# A minibinder against oligoribonuclease

The surface this binder covers is largely helical, with exposed isoleucine and phenylalanine side chains bordered by glutamates and lysines. It belongs to oligoribonuclease from Buchnera aphidicola subsp. Schizaphis graminum. None of the binders here has been made or tested; all structures and outcomes are computed.

Target sequence: MTINNENLIWIDLEMTGLNSEIHRIIEIATVITDTKLNIISEGPVIAIHQKEEHIVIMDEWNTKIHKKNGLIKRVQKSIYNESKAESKTIFFLKKWVPIQSSPICGNSVYQDRKFLARYMPNLENYFHYRCIDVSTIKELVNRWCPSFKKIKKQNHTALEDIHESIIELNFYKKIFFDTIKYSK

Starting binder, 63 residues in three helices: GQAEVRRLIREVLRAPDLDEMIEAMKRLIAETEGSERYESLYDQLMVYAEFSEKAAAERRAAQ

Predicted structure:
């Protein structure tokens, strides 16, 4: 087990909705990769207990999805509140990446960062202020590659979403970056 | 099962080039019984691979 300041922290949150002022985090997952996008370690996948009042404000779409994938039951049974989930996650990250070394990595991570700033501020502060957002590259590809086919999203769990994000970025790396010729 | 899916994900990430990544993705899709998630990524991968090859060929022809 070796700490490395070039390792990347990948994160995904599941939430009760998109407004950090009224919605809550219900699942968190993290994965560590090296700079070549090899998975080094997978962090704890934690369902986060929330009071019923926060669950009932979910719209019908979110309620259906989170109930179907079993997340609502895991949330109801969880012994982790936001603070305990945050501490457990930071304990994992410390084994692999120094504080404020990794950008926050994932898909649409500005949304995740807003929720972290409100509900898990110590974890939010663990990341460098920059990000690696796979959705940024996707948006550019959609506009610059006219034959692009749109991907249907089938989002289910935080860990599966992280794996998909890492694979997608690795694909972009192989297509657009590994093909660049450097003088050596 | 899930252990095999995890192994195949690592195989995809370790692929040294686009051709091997394509073949690894096929195995991942087969193990997940045609999961829409990985089929969609594979379709995207094939479009970008074809686009990249076409662009390279055009650059060679223009020299």
């Amino acid at each position: 087990m070796t700490i490395n300041n070039e390792n990347l922290i990948w994160i995904d949150l599941e939430m009760t909705g998109l407004n950090s002022e009224i919605h809550r985090i219900i699942e968190i997952a993290t994965v560590i990769t090296d700079t070549k996008l090899n998975i080094i370690s997978e962090g704890p996948v934690i369902a986060i207990h929330q009071k019923e009042e926060h669950i009932v404000i979910m719209d019908e779409w979110n309620t259906k999805i989170h109930k179907k994938n079993g997340l609502i039951k895991r949330v109801q049974k969880s012994i982790y509140n936001e603070s305990k989930a945050e501490s457990k996650t930071i304990f994992f990250l410390k084994k692999w990446v120094p504080i404020q070394s990794s950008p926050i990595c994932g898909n649409s991570v500005y949304q995740d960062r807003k929720f972290l700033a409100r509900y898990m501020p110590n974890l939010e502060n663990y990341f460098h202020y920059r990000c690696i957002d796979v959705s940024t590259i996707k948006e550019l590809v959609n506009r610059w590659c006219p034959s692009f086919k749109k991907i249907k999203k089938q989002n289910h769990t935080a860990l599966e979403d992280i794996h998909e994000s890492i694979i997608e970025l690795n694909f972009y790396k192989k297509i657009f970056f590994d093909t660049i010729k450097y003088s050596k | 099962g899930q252990a095999e899916v995890r192994r195949l994900i690592r195989e995809v990430l370790r692929a040294p080039d686009l051709d091997e990544m394509i073949e690894a993705m096929k195995r991942l899709i087969a193990e997940t019984e045609g999961s829409e998630r990985y089929e969609s990524l594979y379709d995207q991968l094939m479009v970008y691979a074809e686009f990249s090859e076409k662009a390279a060929a055009e650059r060679r022809a223009a020299q």

Each candidate carries substitutions in the best binder so far, the incumbent, and is compared with it. Residues belong to the binder unless assigned to the target.

## R14->T/L28->G/L45->W

R14 grazes target N38, L28 grazes target I167, and L45 rests on target F171. The candidate is predicted to bind about as well as the starting design, which stays.

In a shifted pose, T14 still brushes target N38, G28 has no lasting contact, and W45 lies on target I167. New salt bridges to target K68 and K153 may offset packing lost by I9 and V12.

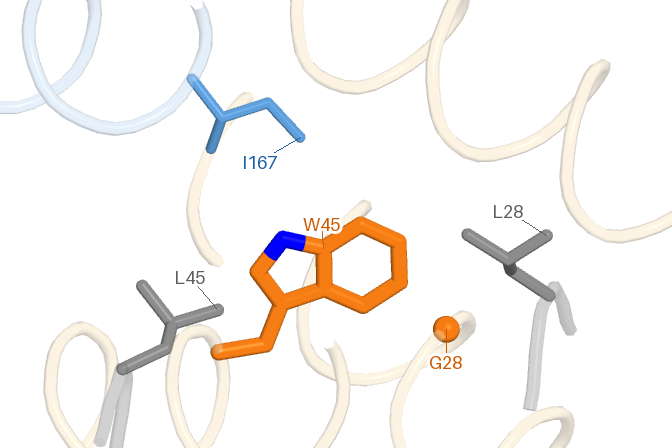
L45->W and L28->G near target I167, with the old binder overlaid on the new pose, old side chains gray, new ones orange and target residues blue. In every panel, a dashed line is a polar contact in that particular model; the text follows the consensus of the predictions, so the two can differ.

## A55->V

A55, in the third helix, has no steady contact with the target. Predicted binding is probably diminished by valine, and the incumbent remains.

V55 does not engage the target either. Contacts elsewhere come and go without clearly explaining the result.

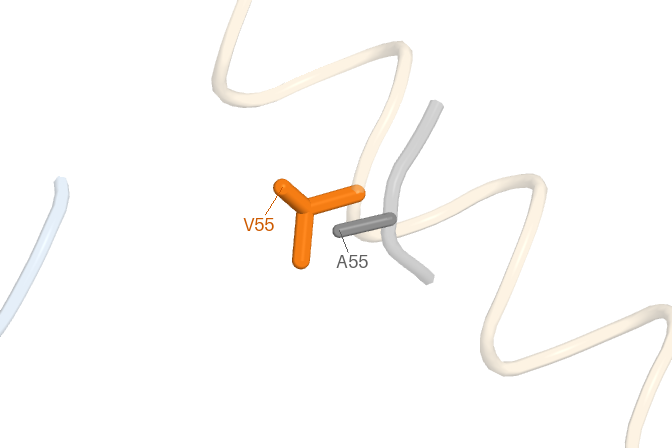
A55->V, with no target residue near enough to show.

## R10->V/L18->Q/R37->E

R10 hydrogen-bonds to the backbone of target I39, L18 covers target F171 and I175, and loop residue R37 forms salt bridges with target E160, D161 and E164. Together the substitutions greatly weaken predicted affinity and are dropped.

No reliable pose emerges. Reversing a charge beside three carboxylates is a plausible cause, as is making a hydrophobic contact polar, but their effects cannot be separated.

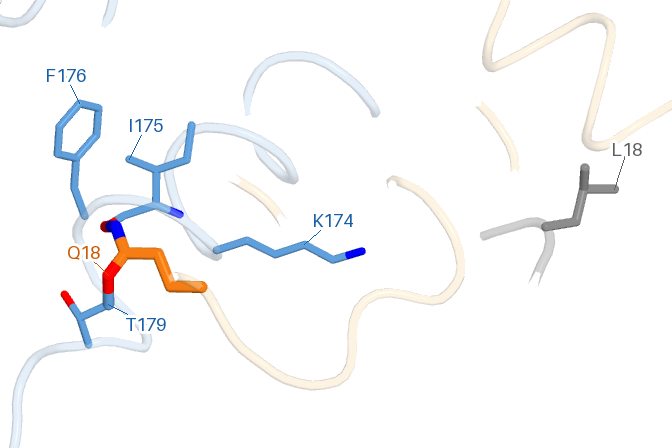
L18->Q with target K174, I175, F176 and T179, the old binder overlaid on the new pose.

## L13->Y/M25->I

L13, in the first helix, sits among target I39, I166, I167 and N170, while M25 only skims target I167. The pair loses heavily in predicted binding and is set aside.

The binder cannot be placed with confidence. Tyrosine may be too large for the niche leucine fills, though M25->I could also disturb the second helix.

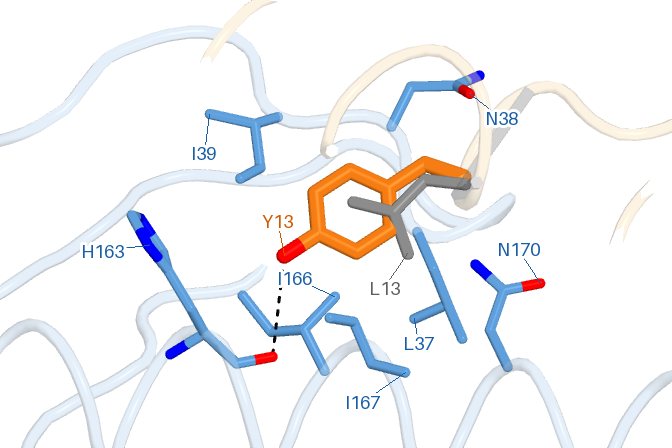
L13->Y among target I39, I166, I167 and N170.

## Q44->L

Q44, in the third helix, touches target I151 and hydrogen-bonds to target Y172. The binder with leucine is a stronger predicted hit and becomes the incumbent.

L44 gives up the hydrogen bond but meets target I151, E168 and F171. The pose shifts, bringing Y38 against target E160 and H163. A nonpolar side chain apparently suits the space between isoleucine and phenylalanine better than an amide, which is costly to strip of water.

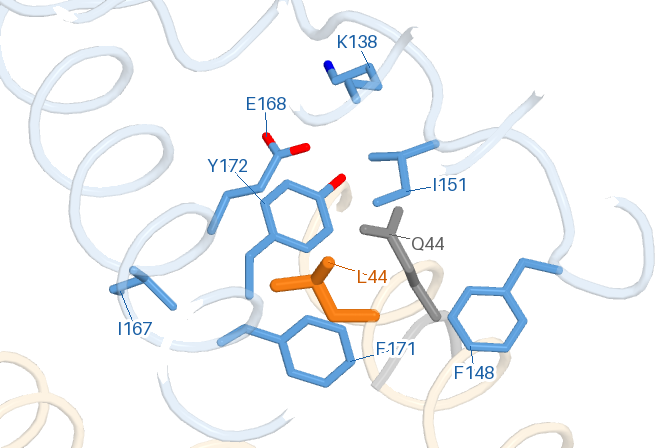
Q44->L with target I151, E168, F171 and Y172.

## E36->D/L41->E

Loop residue E36 now pairs with target K68, and L41 lies on target I167. With both substitutions, the modelled complex appears less stable, so neither is kept.

The binder shifts, and D36 hydrogen-bonds to the backbone of target Q154 in place of the salt bridge. E41 contacts target I167, E168 and F171, but its charge sits close to target E164 and E168. Repulsion probably contributes.

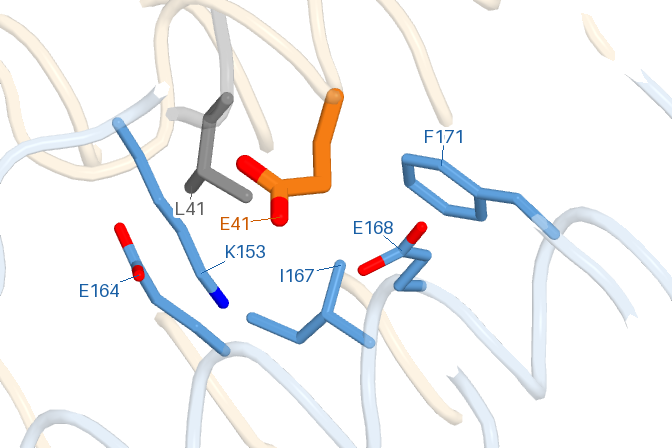
L41->E with target E164, I167, E168 and F171.

## I9->L/E36->Q/Y38->T

I9 touches target H163, and E36 pairs with target K68. Y38 lies against target E160, H163 and E164, hydrogen-bonding to the latter two. The candidate is predicted to be a severely compromised binder and is discarded.

Its pose is uncertain. Threonine is unlikely to span the surface tyrosine covers, and glutamine cannot form a salt bridge, but no single substitution can be blamed.

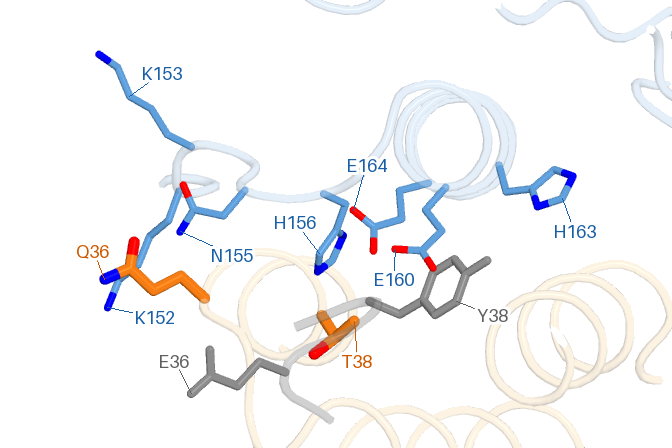
Y38->T and E36->Q near target K153, H156, E160, H163 and E164.

## Y48->H

Y48, in the third helix, rests on target F171. Predicted binding is diminished by histidine, and the incumbent holds.

H48 only brushes target F171. In this pose, the smaller, more polar ring seems unable to replace the tyrosine's packing.

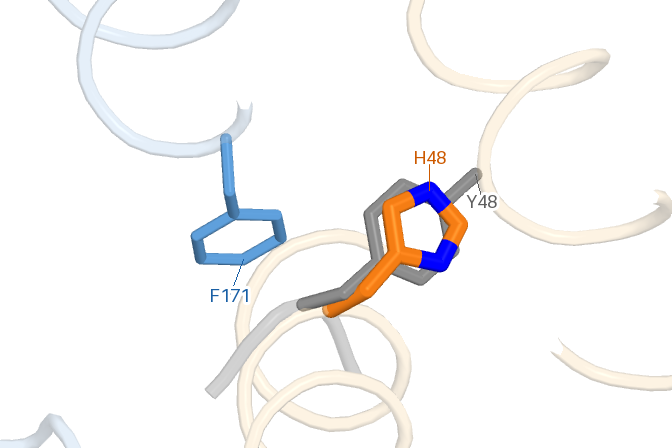
Y48->H beside target F171.

## L28->W/D43->E/F51->L

L28 skims target I167, D43 touches target I151 and hydrogen-bonds to the backbone of target K152, and F51 covers target F148 and I175. The set sharply weakens predicted affinity and goes no further.

There is no dependable pose to inspect. Tryptophan might crowd the binder's helices, or leucine might cover the hydrophobic patch less fully than phenylalanine.

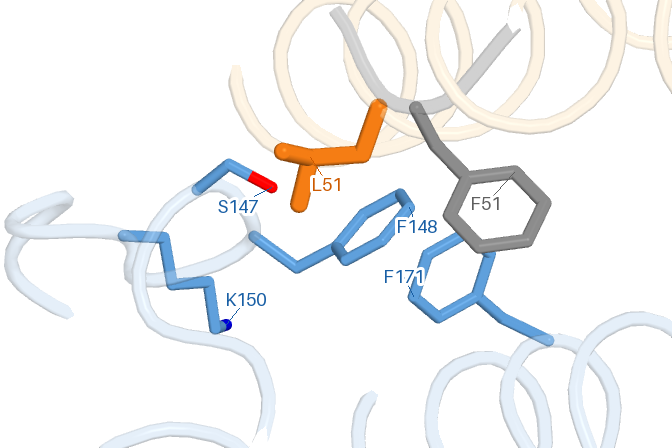
F51->L with target S147, F148, K150 and F171, the old binder overlaid on the new pose.

## E33->R/Y48->H/A55->V

Neither loop residue E33 nor A55 has a steady target partner, and Y48 rests on target F171. The combination wins by a wide margin in predicted binding and becomes the incumbent, retaining L44.

The pose shifts. H48 now meets target F148, E168 and F171, V55 reaches target I175, and R10 gains a salt bridge to target E42. R33 makes no lasting contact, although its charge may suit this acidic face at a distance.

Alone, Y48->H is unfavorable, and A55->V probably is too in the starting design. Their value seems to depend on the pose, and the credit belongs to the three substitutions together.

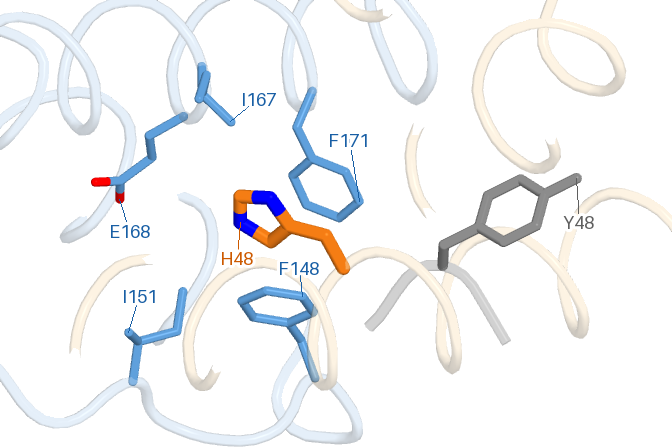
Y48->H with target F148, E168 and F171, the old binder overlaid on the new pose.

## R6->N/M21->H/F51->G

R6 forms a salt bridge with target E42, M21 lies on target F171 and K174, and F51 contacts target C145, F148, F171 and I175. Carrying these substitutions, the modelled complex appears less stable, and they are rejected.

H21 keeps the methionine's partners and adds a hydrogen bond to target N170, but N6 and G51 hardly reach the target. Losing the salt bridge and the aromatic ring likely outweighs that gain.

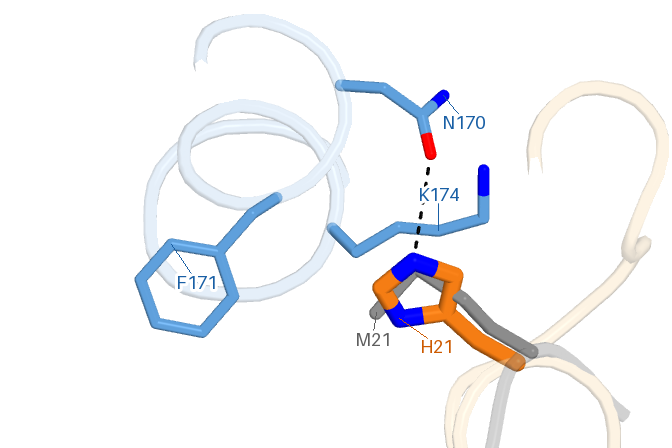
M21->H with target N170, F171 and K174.

## A49->L

A49 lies in the third helix without a regular target contact. The candidate is predicted to be equivalent to the incumbent and is not adopted.

L49 likewise finds no partner, suggesting that hydrophobic bulk adds little where it misses the target.

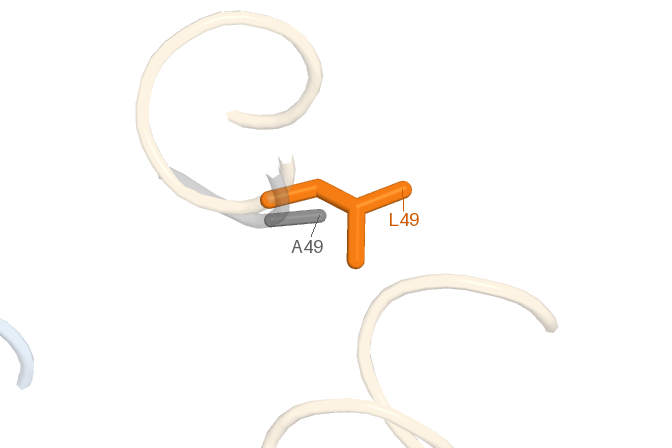
A49->L, with no target residue within drawing range.

## R59->T

R59, late in the third helix, hydrogen-bonds to the backbone of target I175 and touches target T179. Predicted binding is essentially unaffected by threonine, and arginine stays.

T59 loses both contacts. They probably contribute little, as is common at the edge of an interface, where water competes for hydrogen bonds.

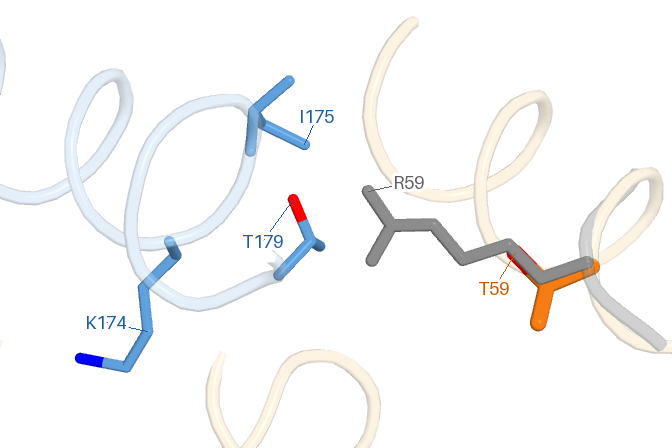
R59->T near target K174, I175 and T179.

## V47->P/H48->Q

V47 contacts target F148, K149 and I151, and H48 contacts target F148, E168 and F171. The pair leaves predicted affinity about as it is, and the incumbent continues.

P47 keeps only target I151, and Q48 only target F171. Proline also tends to strain a helix, so the tolerance is not well explained, though new packing by S40 and L44 may compensate.

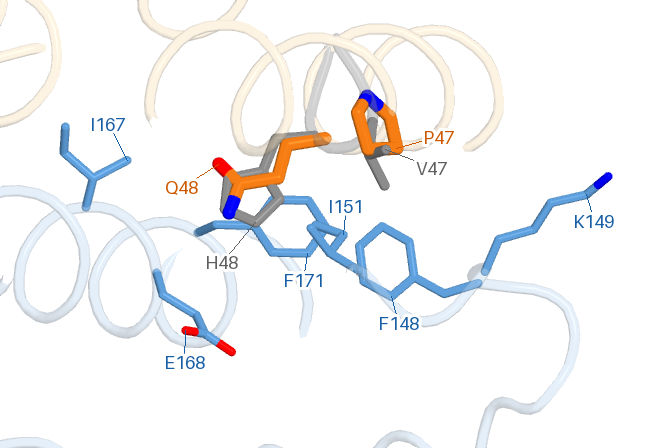
V47->P and H48->Q with target F148, K149, I151, E168 and F171.

## A15->Y

A15, in the loop after the first helix, hydrogen-bonds through its backbone to target K174. Tyrosine loses badly in predicted binding and is not retained.

No trustworthy pose results. Since the original contact uses the backbone, the large ring may act by disturbing the loop's shape.

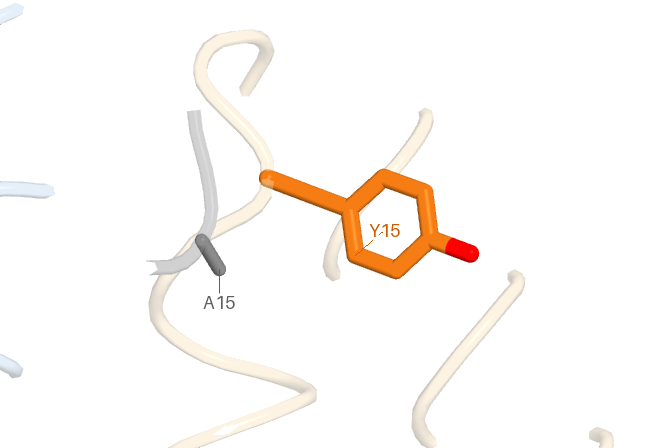
A15->Y, with no target residue close enough to draw.

## A15->G

The same alanine, with its backbone bond to target K174, now gives up its methyl group. The glycine binder is a slightly weaker predicted hit, so A15 remains.

G15 preserves the hydrogen bond. Added flexibility may explain the small cost, with alanine steadying the loop without crowding it.

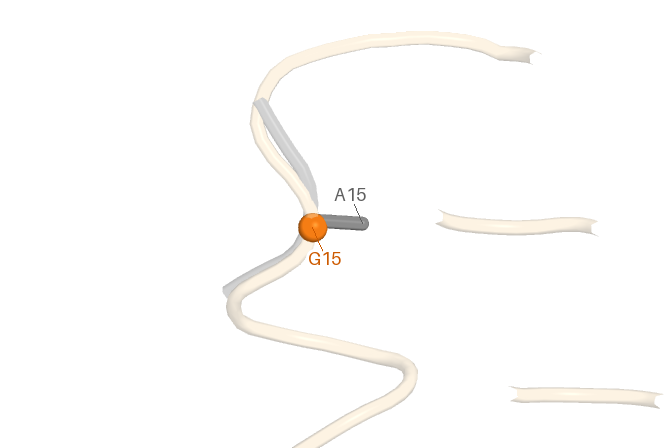
A15->G, with no target residue near enough to appear.

## D19->E/L44->M

D19, in the second helix, has no consistent target contact, while L44 touches target I151 and E164. With this pair, the modelled complex appears slightly more stable, and the candidate becomes the incumbent.

E19 stays off the target. M44 keeps both of leucine's partners and adds target I167. Its longer, flexible chain is a plausible source of the gain, although neither substitution is tested alone.

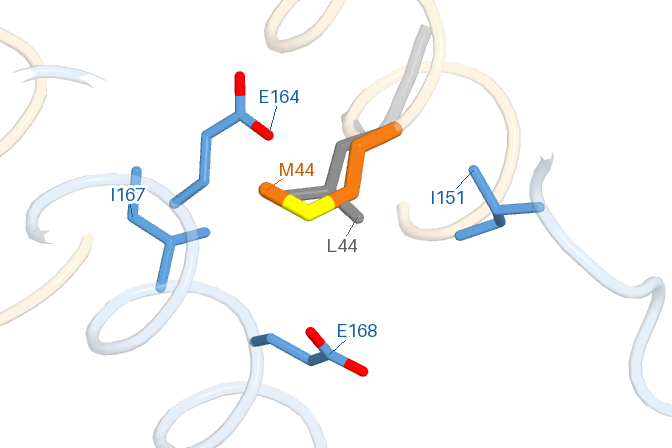
L44->M with target I151, E164, I167 and E168.

## E36->D/S52->L/R59->N

E36 pairs with target K68, S52 lightly touches target F171 and I175, and R59 bonds to the backbone of target I175. The candidate is predicted to be a much poorer binder and is dropped.

D36 and N59 lose their contacts. L52 settles on target F171 and I175, while L18 and V55 lose their hold on that isoleucine. Leucine may displace useful packing, and aspartate may be too short for the salt bridge. The tolerance of R59->T makes position 59 a less likely cause.

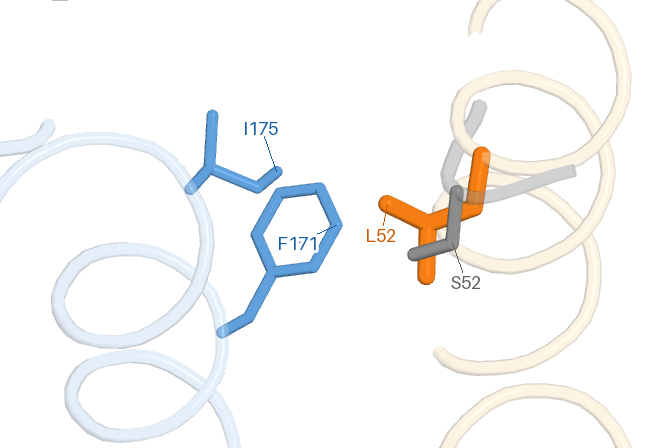
S52->L with target F171 and I175.

## What the target wants from a binder

The best design carries D19->E/E33->R/Q44->M/Y48->H/A55->V and is predicted to bind far better than the start, with a confidently modelled interface.

Its sequence: GQAEVRRLIREVLRAPDLEEMIEAMKRLIAETRGSERYESLYDMLMVHAEFSEKVAAERRAAQ

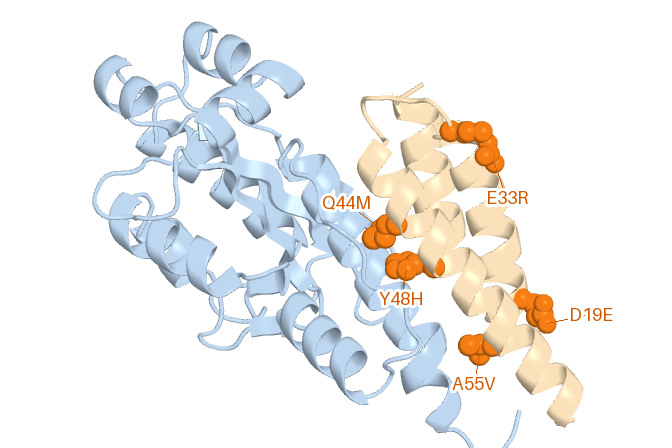
The whole final complex, with the target pale blue, the binder pale orange and side chains that differ from the start as orange spheres.

The predictions favor fitted nonpolar side chains along the target's hydrophobic strip. I9 and L13 cover the region around target I167, while L18, M21, F51 and V55 surround target F171 and I175. Position 44 favors leucine or methionine against target I151. Histidine at 48 and valine at 55 are favored in combination with R33, in a pose that lets both engage the target.

Around this strip, the favored designs match charges: R6 with target E42, E36 with target K68, and R37 with target E160. Alanine suits position 15, whose backbone bonds to target K174. Positions 49 and 59 appear more permissive.

The predictions argue most directly against bulk at 15. With less certainty, because these substitutions come in groups, they disfavor acids at 37 and 41, larger residues at 13 and 52, a polar residue at 18, a shorter or neutral residue at 36, and loss of the aromatic rings at 38 and 51.